# Reading a Helix Against a Bacterial EIIA Domain, One Substitution at a Time

The target is a PTS EIIA type-4 domain-containing protein from Bacillota, part of the family of systems that bacteria use to take up sugars while phosphorylating them. Every structure here is modelled, and every gain, loss or tie is a computed estimate, not a laboratory measurement.

Target sequence: MIGLIVTGHANFGSGMTSSVNLIAGEQEAYRYVDFLPTYGTEELTEEIAKAMDELKDCEGIIIFTDLMGGSPFNVAASLGHGKENVRIVAGTNLPMLVEIVMSRKFMDDLDGLVESVLETGKEQVTKYEFKQVVQEESEDGI

The binder is a small protein of 94 residues.

Starting design: SELDRVFGPKKPVPSNRSVREVPNDSPAAIQANIFARWMLRNYPAISKIRLEKESDTVFRADVLLEYEEGGERKKEKRRVIFRVKDGELTVEIQ

Co-folded model of the target and the binder:
Amino acid sequence: MIGLIVTGHANFGSGMTSSVNLIAGEQEAYRYVDFLPTYGTEELTEEIAKAMDELKDCEGIIIFTDLMGGSPFNVAASLGHGKENVRIVAGTNLPMLVEIVMSRKFMDDLDGLVESVLETGKEQVTKYEFKQVVQEESEDGI
Amino acid sequence: SELDRVFGPKKPVPSNRSVREVPNDSPAAIQANIFARWMLRNYPAISKIRLEKESDTVFRADVLLEYEEGGERKKEKRRVIFRVKDGELTVEIQ
């Protein structure tokens, strides 16, 4: 099982987790860490390290962070540096998290999981289109 | 996994292939749509997926495979059932 950690500014971790739980139910091998306004970098580091230790029996860990270059990302990168079974992701959105909680049950390739979730995250950032493209039935039987 | 046995090994590809989704009107539908897109992205043999809602917890995926075997282009259709129970999605290949 690939373990997951979701961390970001303020209630990013707990807030995203509440949405994941609604959509996909409560998740095993899943932790979150909120970078609360009262936290310094030392407290954040301790909490992320604690979450990583709680997931030490997982085959790997993917750490999802809110902002590239923010303290959650930088701390996660520092803690994961040099560890072959750890990956750090920034720019996390809800579609990425809903995908990973499902896809990790069907593959354990960390790089494959990360690349797929990054594509999903970029793909789902879009806008409403006023013009409609009519999709016709496929003649190949689907 | 069983998906790998039926659809071949995973190899993520950026491709111009498509999923016909169901409306995102429930947690189960959201999961089914996301999983179908994940399948399309991760199994290069799959060229199209069409989802249909069978019930609040059951979705039918009609999957078109296109691959080459022995220098010949082949097309194959498979049906996969997505079942969502207690937030967990499971699959049954028919």

The starting design leans on the target mainly through its second helix. Pro27, Ile30 and Gln31 of the binder meet the target's Ile23. Further along, binder Ile34, Phe35 and Trp38 cover a patch containing target Val98, Glu99, Met102 and Phe106. Then comes Arg41, which forms salt bridges with target Glu99 and Glu123 and hydrogen bonds with target Ser116 and Thr120. Beside the helix, binder Leu3, Leu89 and Val91 add greasy contacts around target Met102 and Phe106.

So the target offers two kinds of surface: an oily one, and one lined with acids. Keep both in mind. Each design below is compared with the working design, meaning the best one so far.

## D4E and P27F

Asp4, on the binder's first helix, has no steady contact with the target. Pro27, on the second helix, rests against target Ile23. Quick sanity check on D4E with P27F: predicted gain, loss, or wash?

Result: Gain, by prediction, and a plain one. Both substitutions enter the working design. Glu4 still touches nothing steadily, while Phe27 reaches target Leu22 as well as Ile23. A likely reason is that the larger aromatic ring covers more of this oily spot, though the pair was tested together.

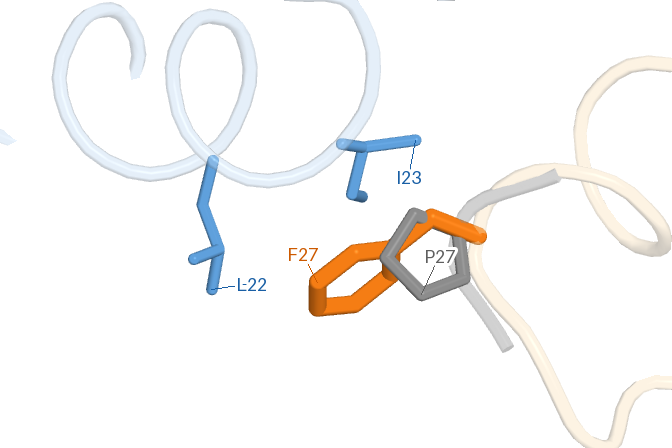
Close-up of P27F, with the old side chain gray, the new one orange and target residues Leu22 and Ile23 blue. Dashes in these pictures mark polar contacts in a single prediction; the text goes by what most predictions agree on, which may be fewer bonds.

## I34L and W38F

Both residues sit mid-helix. Ile34 touches target Val98, Glu99 and Met102; Trp38 touches target Glu99, Ser103, Phe106 and Met107. I only have budget for variants that improve predicted binding. Does I34L with W38F qualify?

Result: It qualifies; predicted binding goes up plainly, and both substitutions are carried forward. Leu34 now lies against target Pro95 and Val98, and Phe38 keeps Glu99, Ser103 and Met107. Nearby, binder Asn42 hydrogen-bonds to target Ser116. Perhaps the smaller ring fits this patch more easily, but the two changes cannot be separated.

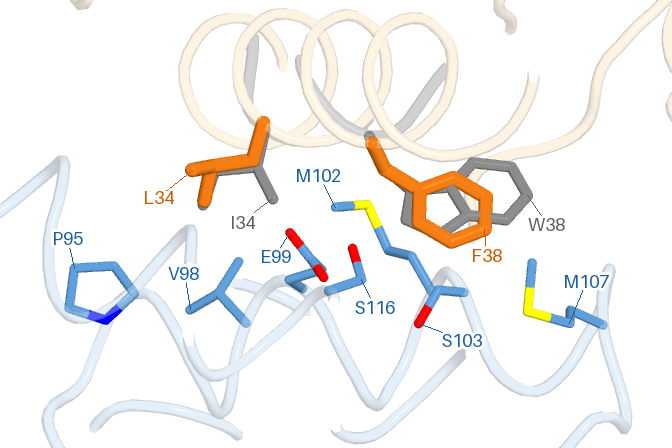
Close-up of W38F and I34L, with target residues including Pro95, Val98, Glu99, Ser103 and Met107.

## F38N and R41Y

Phe38 holds the contacts just described. Arg41, one turn or so further on, bridges target Glu99 and Glu123 and hydrogen-bonds to Ser116 and Thr120. Explain whether the F38N and R41Y variant gains or loses predicted affinity compared with the working design.

Result: It loses predicted affinity, by a large margin, so the working design stands. The model no longer places the binder reliably, leaving no new contacts to interpret. The likeliest reason is charge: tyrosine cannot offer the positive charge that arginine presents to two target glutamates. F38N may share the blame.

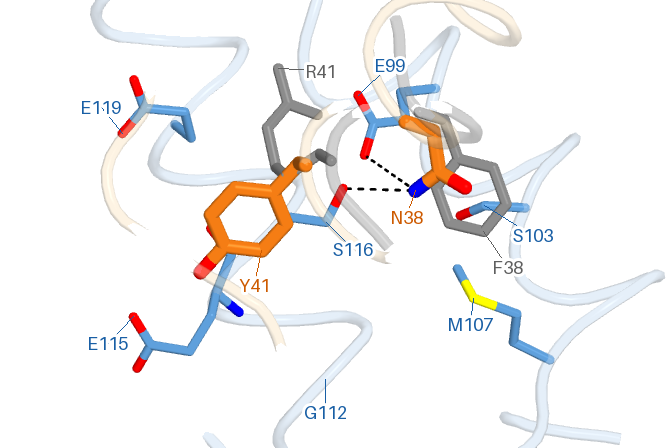
Close-up of R41Y and F38N, with target residues including Glu99, Ser103, Glu115, Ser116 and Glu119.

## Y43F

Tyr43 sits in the loop after the second helix and only grazes target Phe106. The substitution removes its hydroxyl and keeps the ring. Had the designers chosen Y43F, would the binder be predicted to hold the target more firmly?

Result: No, about as firmly as before, by prediction, and the working design is unchanged. Phe43 makes no steady contact, and a salt bridge between binder Glu88 and target Lys105 disappears from the model. A residue that did so little at the interface probably had little to lose.

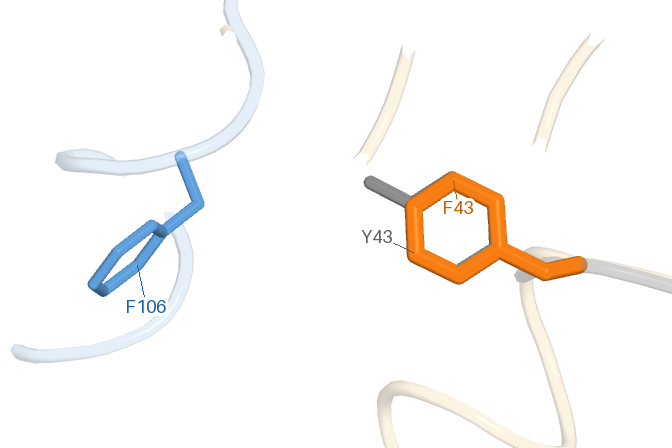
Close-up of Y43F beside target residue Phe106.

## Q31R and N42D

Gln31 touches target Ala24 and Met102 from the second helix. Asn42, near that helix's end, touches target Met107 and hydrogen-bonds to Ser116. Would you expect Q31R with N42D to loosen the binder's predicted hold?

Result: Yes, it loosens greatly in the prediction, and neither substitution is kept. No dependable placement remains, so the new contacts are unknown. One plausible cause is that Arg31 brings a charge to a spot next to uncharged, mostly oily target residues, but N42D changed at the same time.

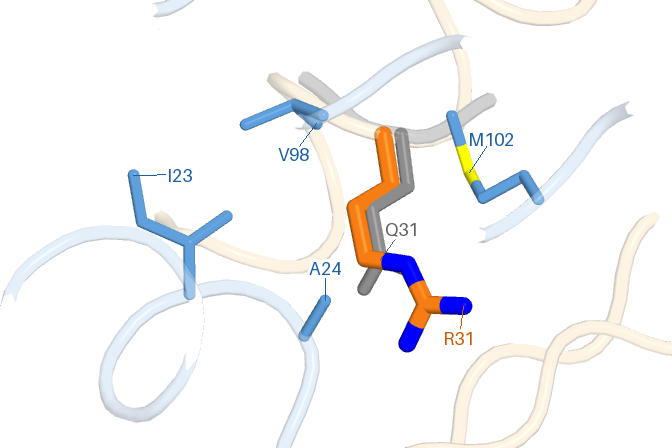
Close-up of Q31R, with target residues Ile23, Ala24, Val98 and Met102.

## E21P and N42D

Here N42D returns with a different partner. Glu21 lies in a loop before the second helix and has no steady target contact; Asn42 still has its hydrogen bond to target Ser116. Quick sanity check on E21P with N42D: predicted gain, loss, or wash?

Result: Loss, and a large one in the prediction; the working design stays put. Again the modelled complex is too uncertain to read. Asp42 may suffer from adding negative charge to a region where the target already has several glutamates. Still, Pro21 could have disturbed the binder itself, and this design cannot tell us which mattered.

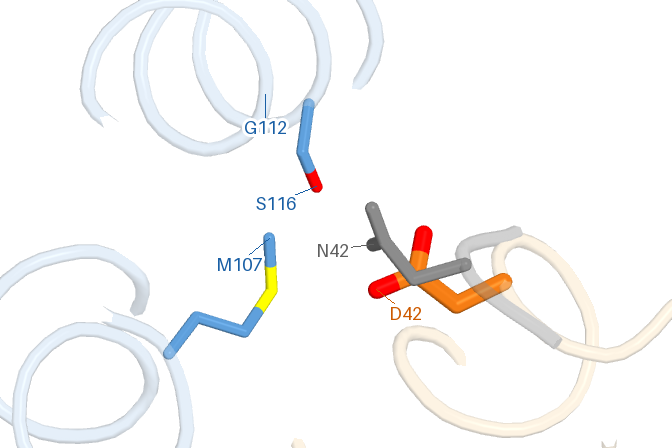
Close-up of N42D, with target residues Met107, Gly112 and Ser116.

## F38T

This one changes Phe38 alone, the ring resting against target Glu99, Ser103 and Met107. Threonine is smaller and carries a hydroxyl. I only have budget for variants that improve predicted binding. Does F38T qualify?

Result: It doesn't; predicted binding goes down, and Phe38 stays. Thr38 gains a hydrogen bond to target Glu99 and still touches Met107, but it loses Ser103. The salt bridge from binder Glu88 to target Lys105 also drops out. The new hydrogen bond apparently doesn't repay the lost aromatic surface.

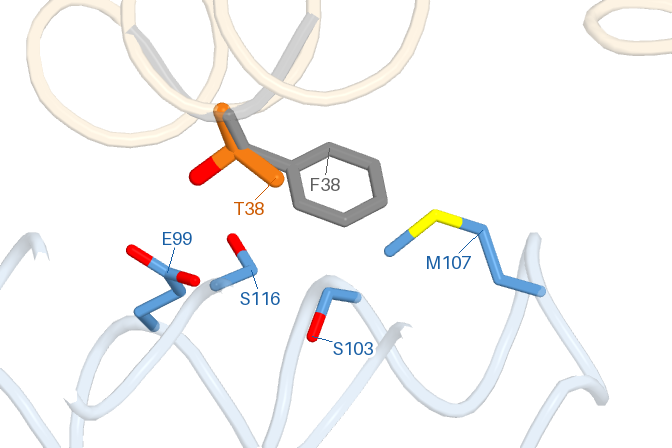
Close-up of F38T, with target residues Glu99, Ser103, Met107 and Ser116.

## R37L

Arg37 is on the second helix, at the edge of the interface, where it lightly brushes target Glu123. Leucine is uncharged and oily. Explain whether the R37L variant gains or loses predicted affinity compared with the working design.

Result: It loses predicted affinity, plainly, and is set aside. Leu37 only skims target Gln124. The contact was slight both before and after, so the picture explains little; losing a positive charge near an acidic residue is a reasonable guess.

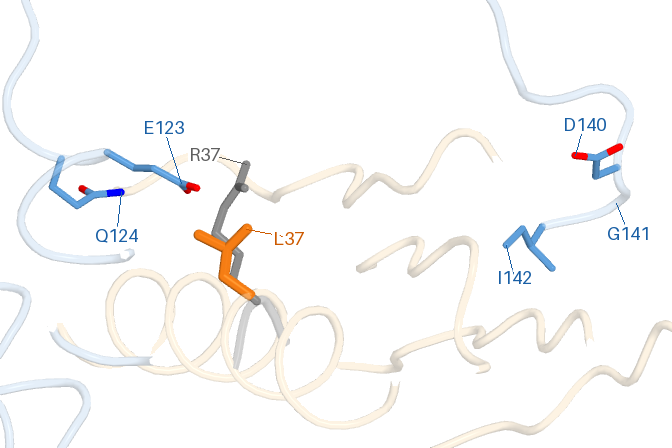
Close-up of R37L, with target residues including Glu123, Gln124 and Ile142.

## F35Y

Phe35 points from the second helix at target Met102 and Phe106. Tyrosine keeps the ring and adds one hydroxyl. Had the designers chosen F35Y, would the binder be predicted to hold the target more firmly?

Result: No, far less firmly, according to the prediction, so Phe35 remains. Tyr35 keeps target Phe106 but loses Met102, and binder Ser1 gives up its contacts with Phe106. The added polar group probably sits poorly in such an oily pocket.

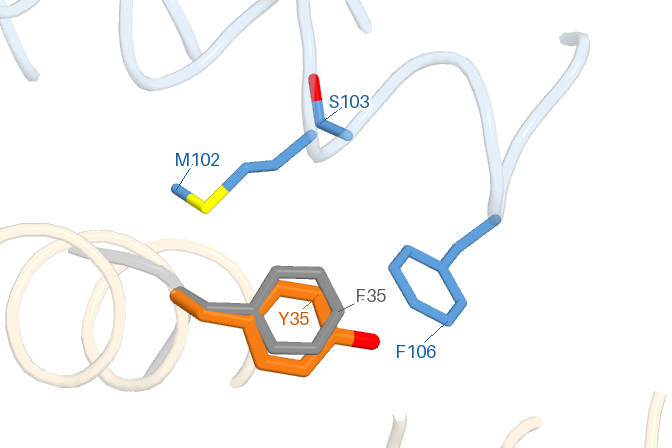
Close-up of F35Y, with target residues Met102, Ser103 and Phe106.

## F27I and E88Y

Phe27 covers target Leu22 and Ile23. Glu88, on the binder's last strand, forms a salt bridge with target Lys105. Would you expect F27I with E88Y to loosen the predicted hold?

Result: Yes, it loosens greatly in the model, and both original residues stay. Ile27 touches only target Ile23, while Tyr88 merely skims Ala24 and Lys105. Tyrosine has no negative charge to pair with the lysine, which may contribute, but the damage cannot be divided between the two changes.

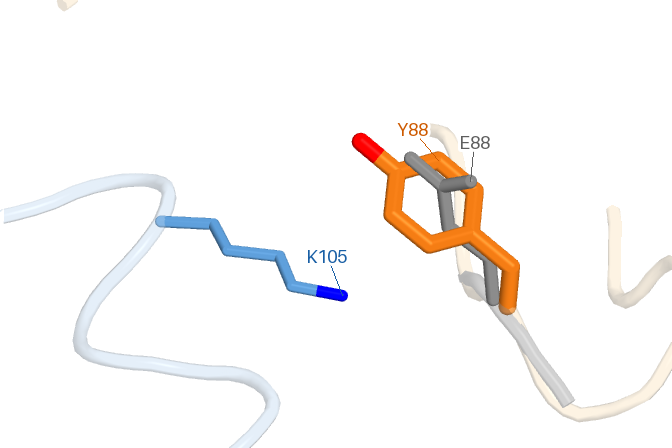
Close-up of E88Y beside target residue Lys105.

## E21Q and F27Q

Loop residue Glu21 has no steady target contact, and Phe27 rests on target Leu22 and Ile23. Both become glutamine. Quick sanity check on E21Q with F27Q: predicted gain, loss, or wash?

Result: Loss, a plain one by prediction, and the working design holds. Gln21 still makes no steady contact; Gln27 keeps target Ile23 and drops Leu22. A polar side chain is probably a poor match for two oily neighbors, although E21Q may play some part.

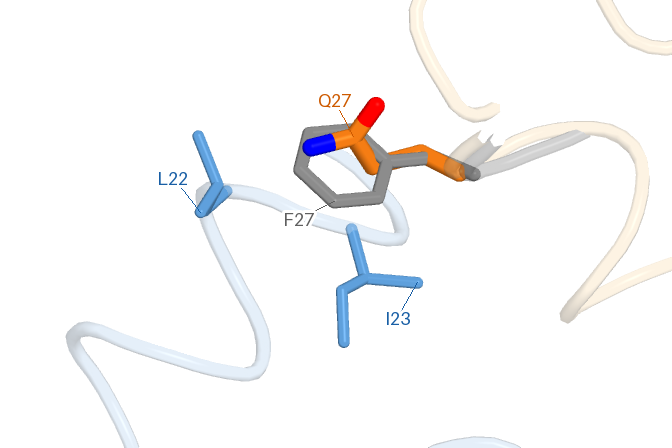
Close-up of F27Q, with target residues Leu22 and Ile23.

## N42K and L89V

Asn42 touches target Met107 and hydrogen-bonds to Ser116. Leu89, on the last strand, rests against target Met102 and Phe106. I only have budget for variants that improve predicted binding. Does N42K with L89V qualify?

Result: It doesn't; predicted binding is flat, so nothing is carried forward. Lys42 only brushes target Phe106 and Met107, without the hydrogen bond, and the smaller Val89 keeps Met102 alone. Losing these contacts costs nothing overall in the prediction. The contacts don't say why, and opposing effects could be hidden in the pair.

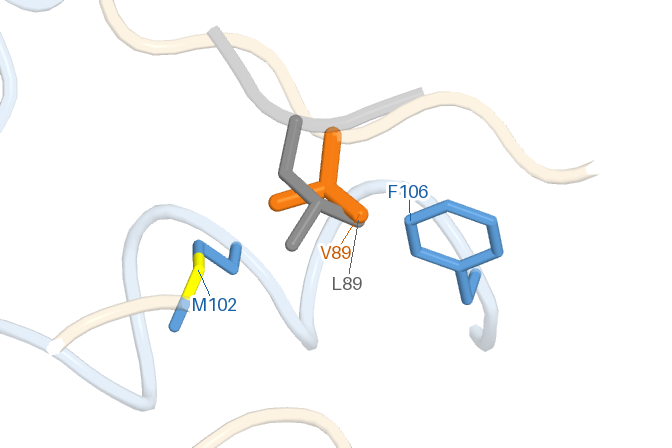
Close-up of L89V, with target residues Met102 and Phe106.

## L34E and F38P

Leu34 lies against target Pro95 and Val98, and Phe38 against Glu99, Ser103 and Met107. Explain whether the L34E and F38P variant gains or loses predicted affinity compared with the working design.

Result: It loses predicted affinity, and by a lot; the working design is untouched. The model finds no trustworthy arrangement. Proline commonly disrupts the middle of a helix, which may be the cause here, but Glu34 also puts a charge among oily residues.

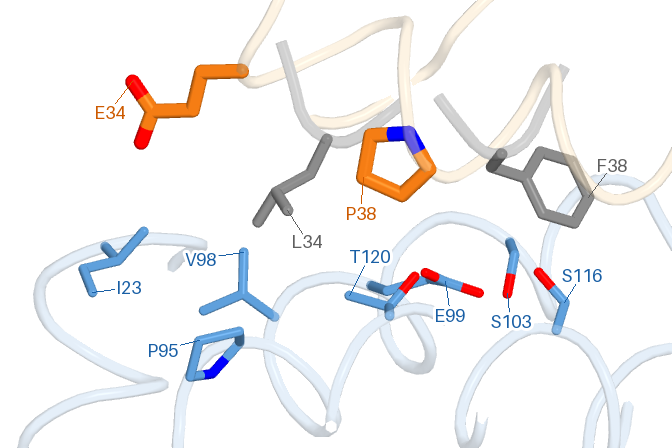
Close-up of L34E and F38P, with target residues including Pro95, Val98, Glu99 and Ser103.

## N42S

Asn42 now changes alone. It has its contact with target Met107 and its hydrogen bond to Ser116; serine is shorter but still polar. Had the designers chosen N42S, would the binder be predicted to hold the target more firmly?

Result: Yes, more firmly, by a plain margin in the prediction, and Ser42 joins the working design. Yet Ser42 just grazes target Met107, the hydrogen bond to Ser116 is gone, and binder Gln31 loses Ala24. The visible contacts do not explain this gain.

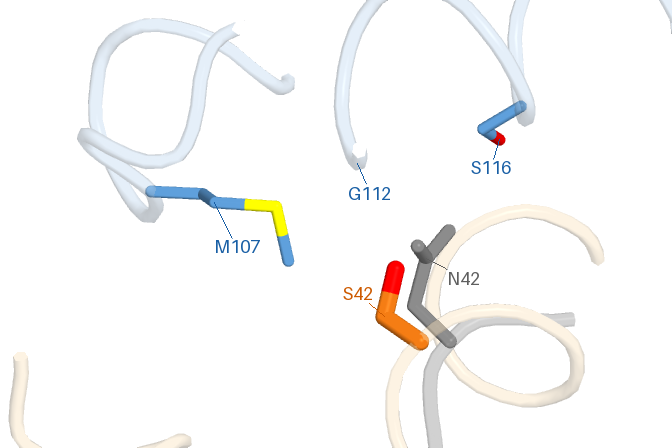
Close-up of N42S, with target residues Met107, Gly112 and Ser116.

## F27P

This substitution puts the starting residue back at position 27, with everything else in the working design kept. Phe27 touches target Leu22 and Ile23. Would you expect F27P to loosen the predicted hold?

Result: Yes, it loosens plainly in the prediction, and Phe27 stays. Pro27 keeps target Ile23 but loses Leu22, even as binder Gln31 regains Ala24. The smaller, non-aromatic side chain probably covers too little here.

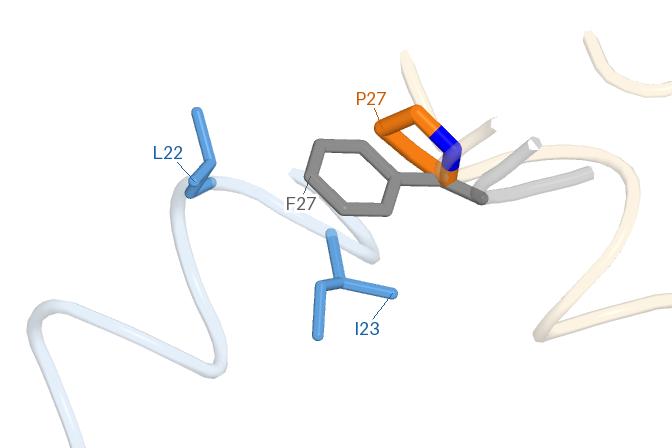
Close-up of F27P, with target residues Leu22 and Ile23.

## L34M and R37Y

Leu34 now rests on target Val98, and Arg37 still brushes Glu123. Quick sanity check on L34M with R37Y: predicted gain, loss, or wash?

Result: Loss, plainly, in the prediction, and neither change is adopted. Met34 actually touches more of the target, namely Pro95, Val98 and Glu99, while Tyr37 has no steady contact and the Glu88 salt bridge to target Lys105 vanishes. As with R37L, a positive charge near target Glu123 is gone, which may matter.

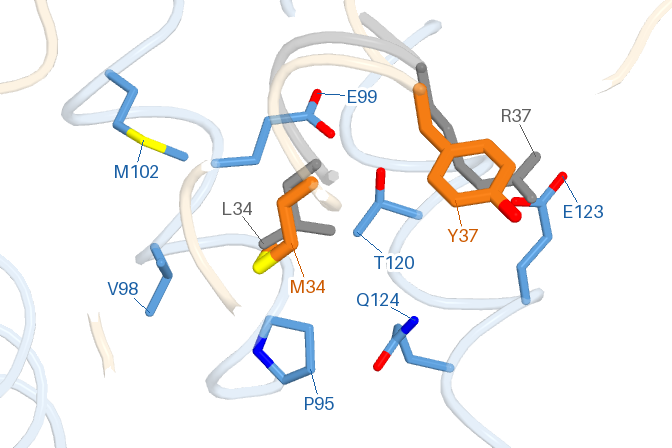
Close-up of L34M and R37Y, with target residues including Pro95, Val98, Glu99 and Glu123.

## The design that comes out ahead

The best design is the one reached with N42S. It differs from the start by D4E, P27F, I34L, W38F and N42S, and its predicted binding is far better.

Final design: SELERVFGPKKPVPSNRSVREVPNDSFAAIQANLFARFMLRSYPAISKIRLEKESDTVFRADVLLEYEEGGERKKEKRRVIFRVKDGELTVEIQ

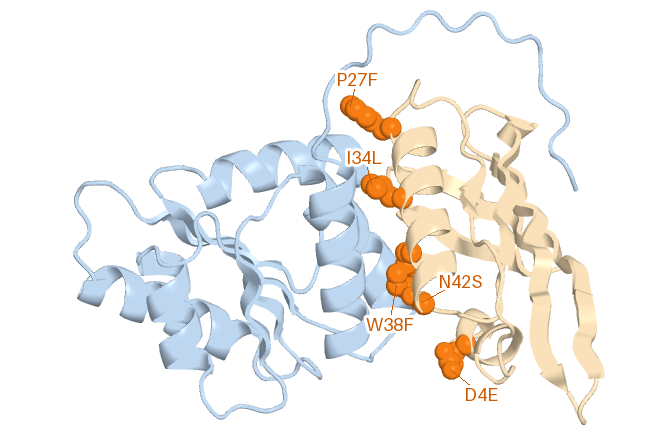
The whole final complex, with the target pale blue, the binder pale orange and the side chains that differ from the start shown as orange spheres.

## What this target wants from a binder

The predictions favor a helix with an oily face and a positively charged end. At position 27, they favor phenylalanine against target Leu22 and Ile23: reverting to proline alone is worse, and isoleucine and glutamine also fail, though each came with a second change. At 35, phenylalanine suits target Met102 and Phe106, and even one added hydroxyl is predicted to cost a great deal. At 38, an aromatic ring is favored. Threonine alone is worse, and phenylalanine replaced tryptophan in a pair that gained. Leucine at 34 is the best choice seen, with less certainty, because every change there had a partner.

For the acidic side of the target, keep arginine at 41, where it meets Glu99 and Glu123; its one replacement failed badly, but in a pair. Arginine at 37 also seems worth keeping, despite its slight contact. The salt bridge from binder Glu88 to target Lys105 looks helpful but not clearly essential, since it vanished in Y43F without a predicted cost.

Position 42 teaches caution. Serine improves the prediction while losing a hydrogen bond, so counting contacts would have misled us. Aspartate there appeared in two large losses, both with partners, and is best avoided. The predictions also advise against polar or charged groups on the oily face, and against proline within the helix.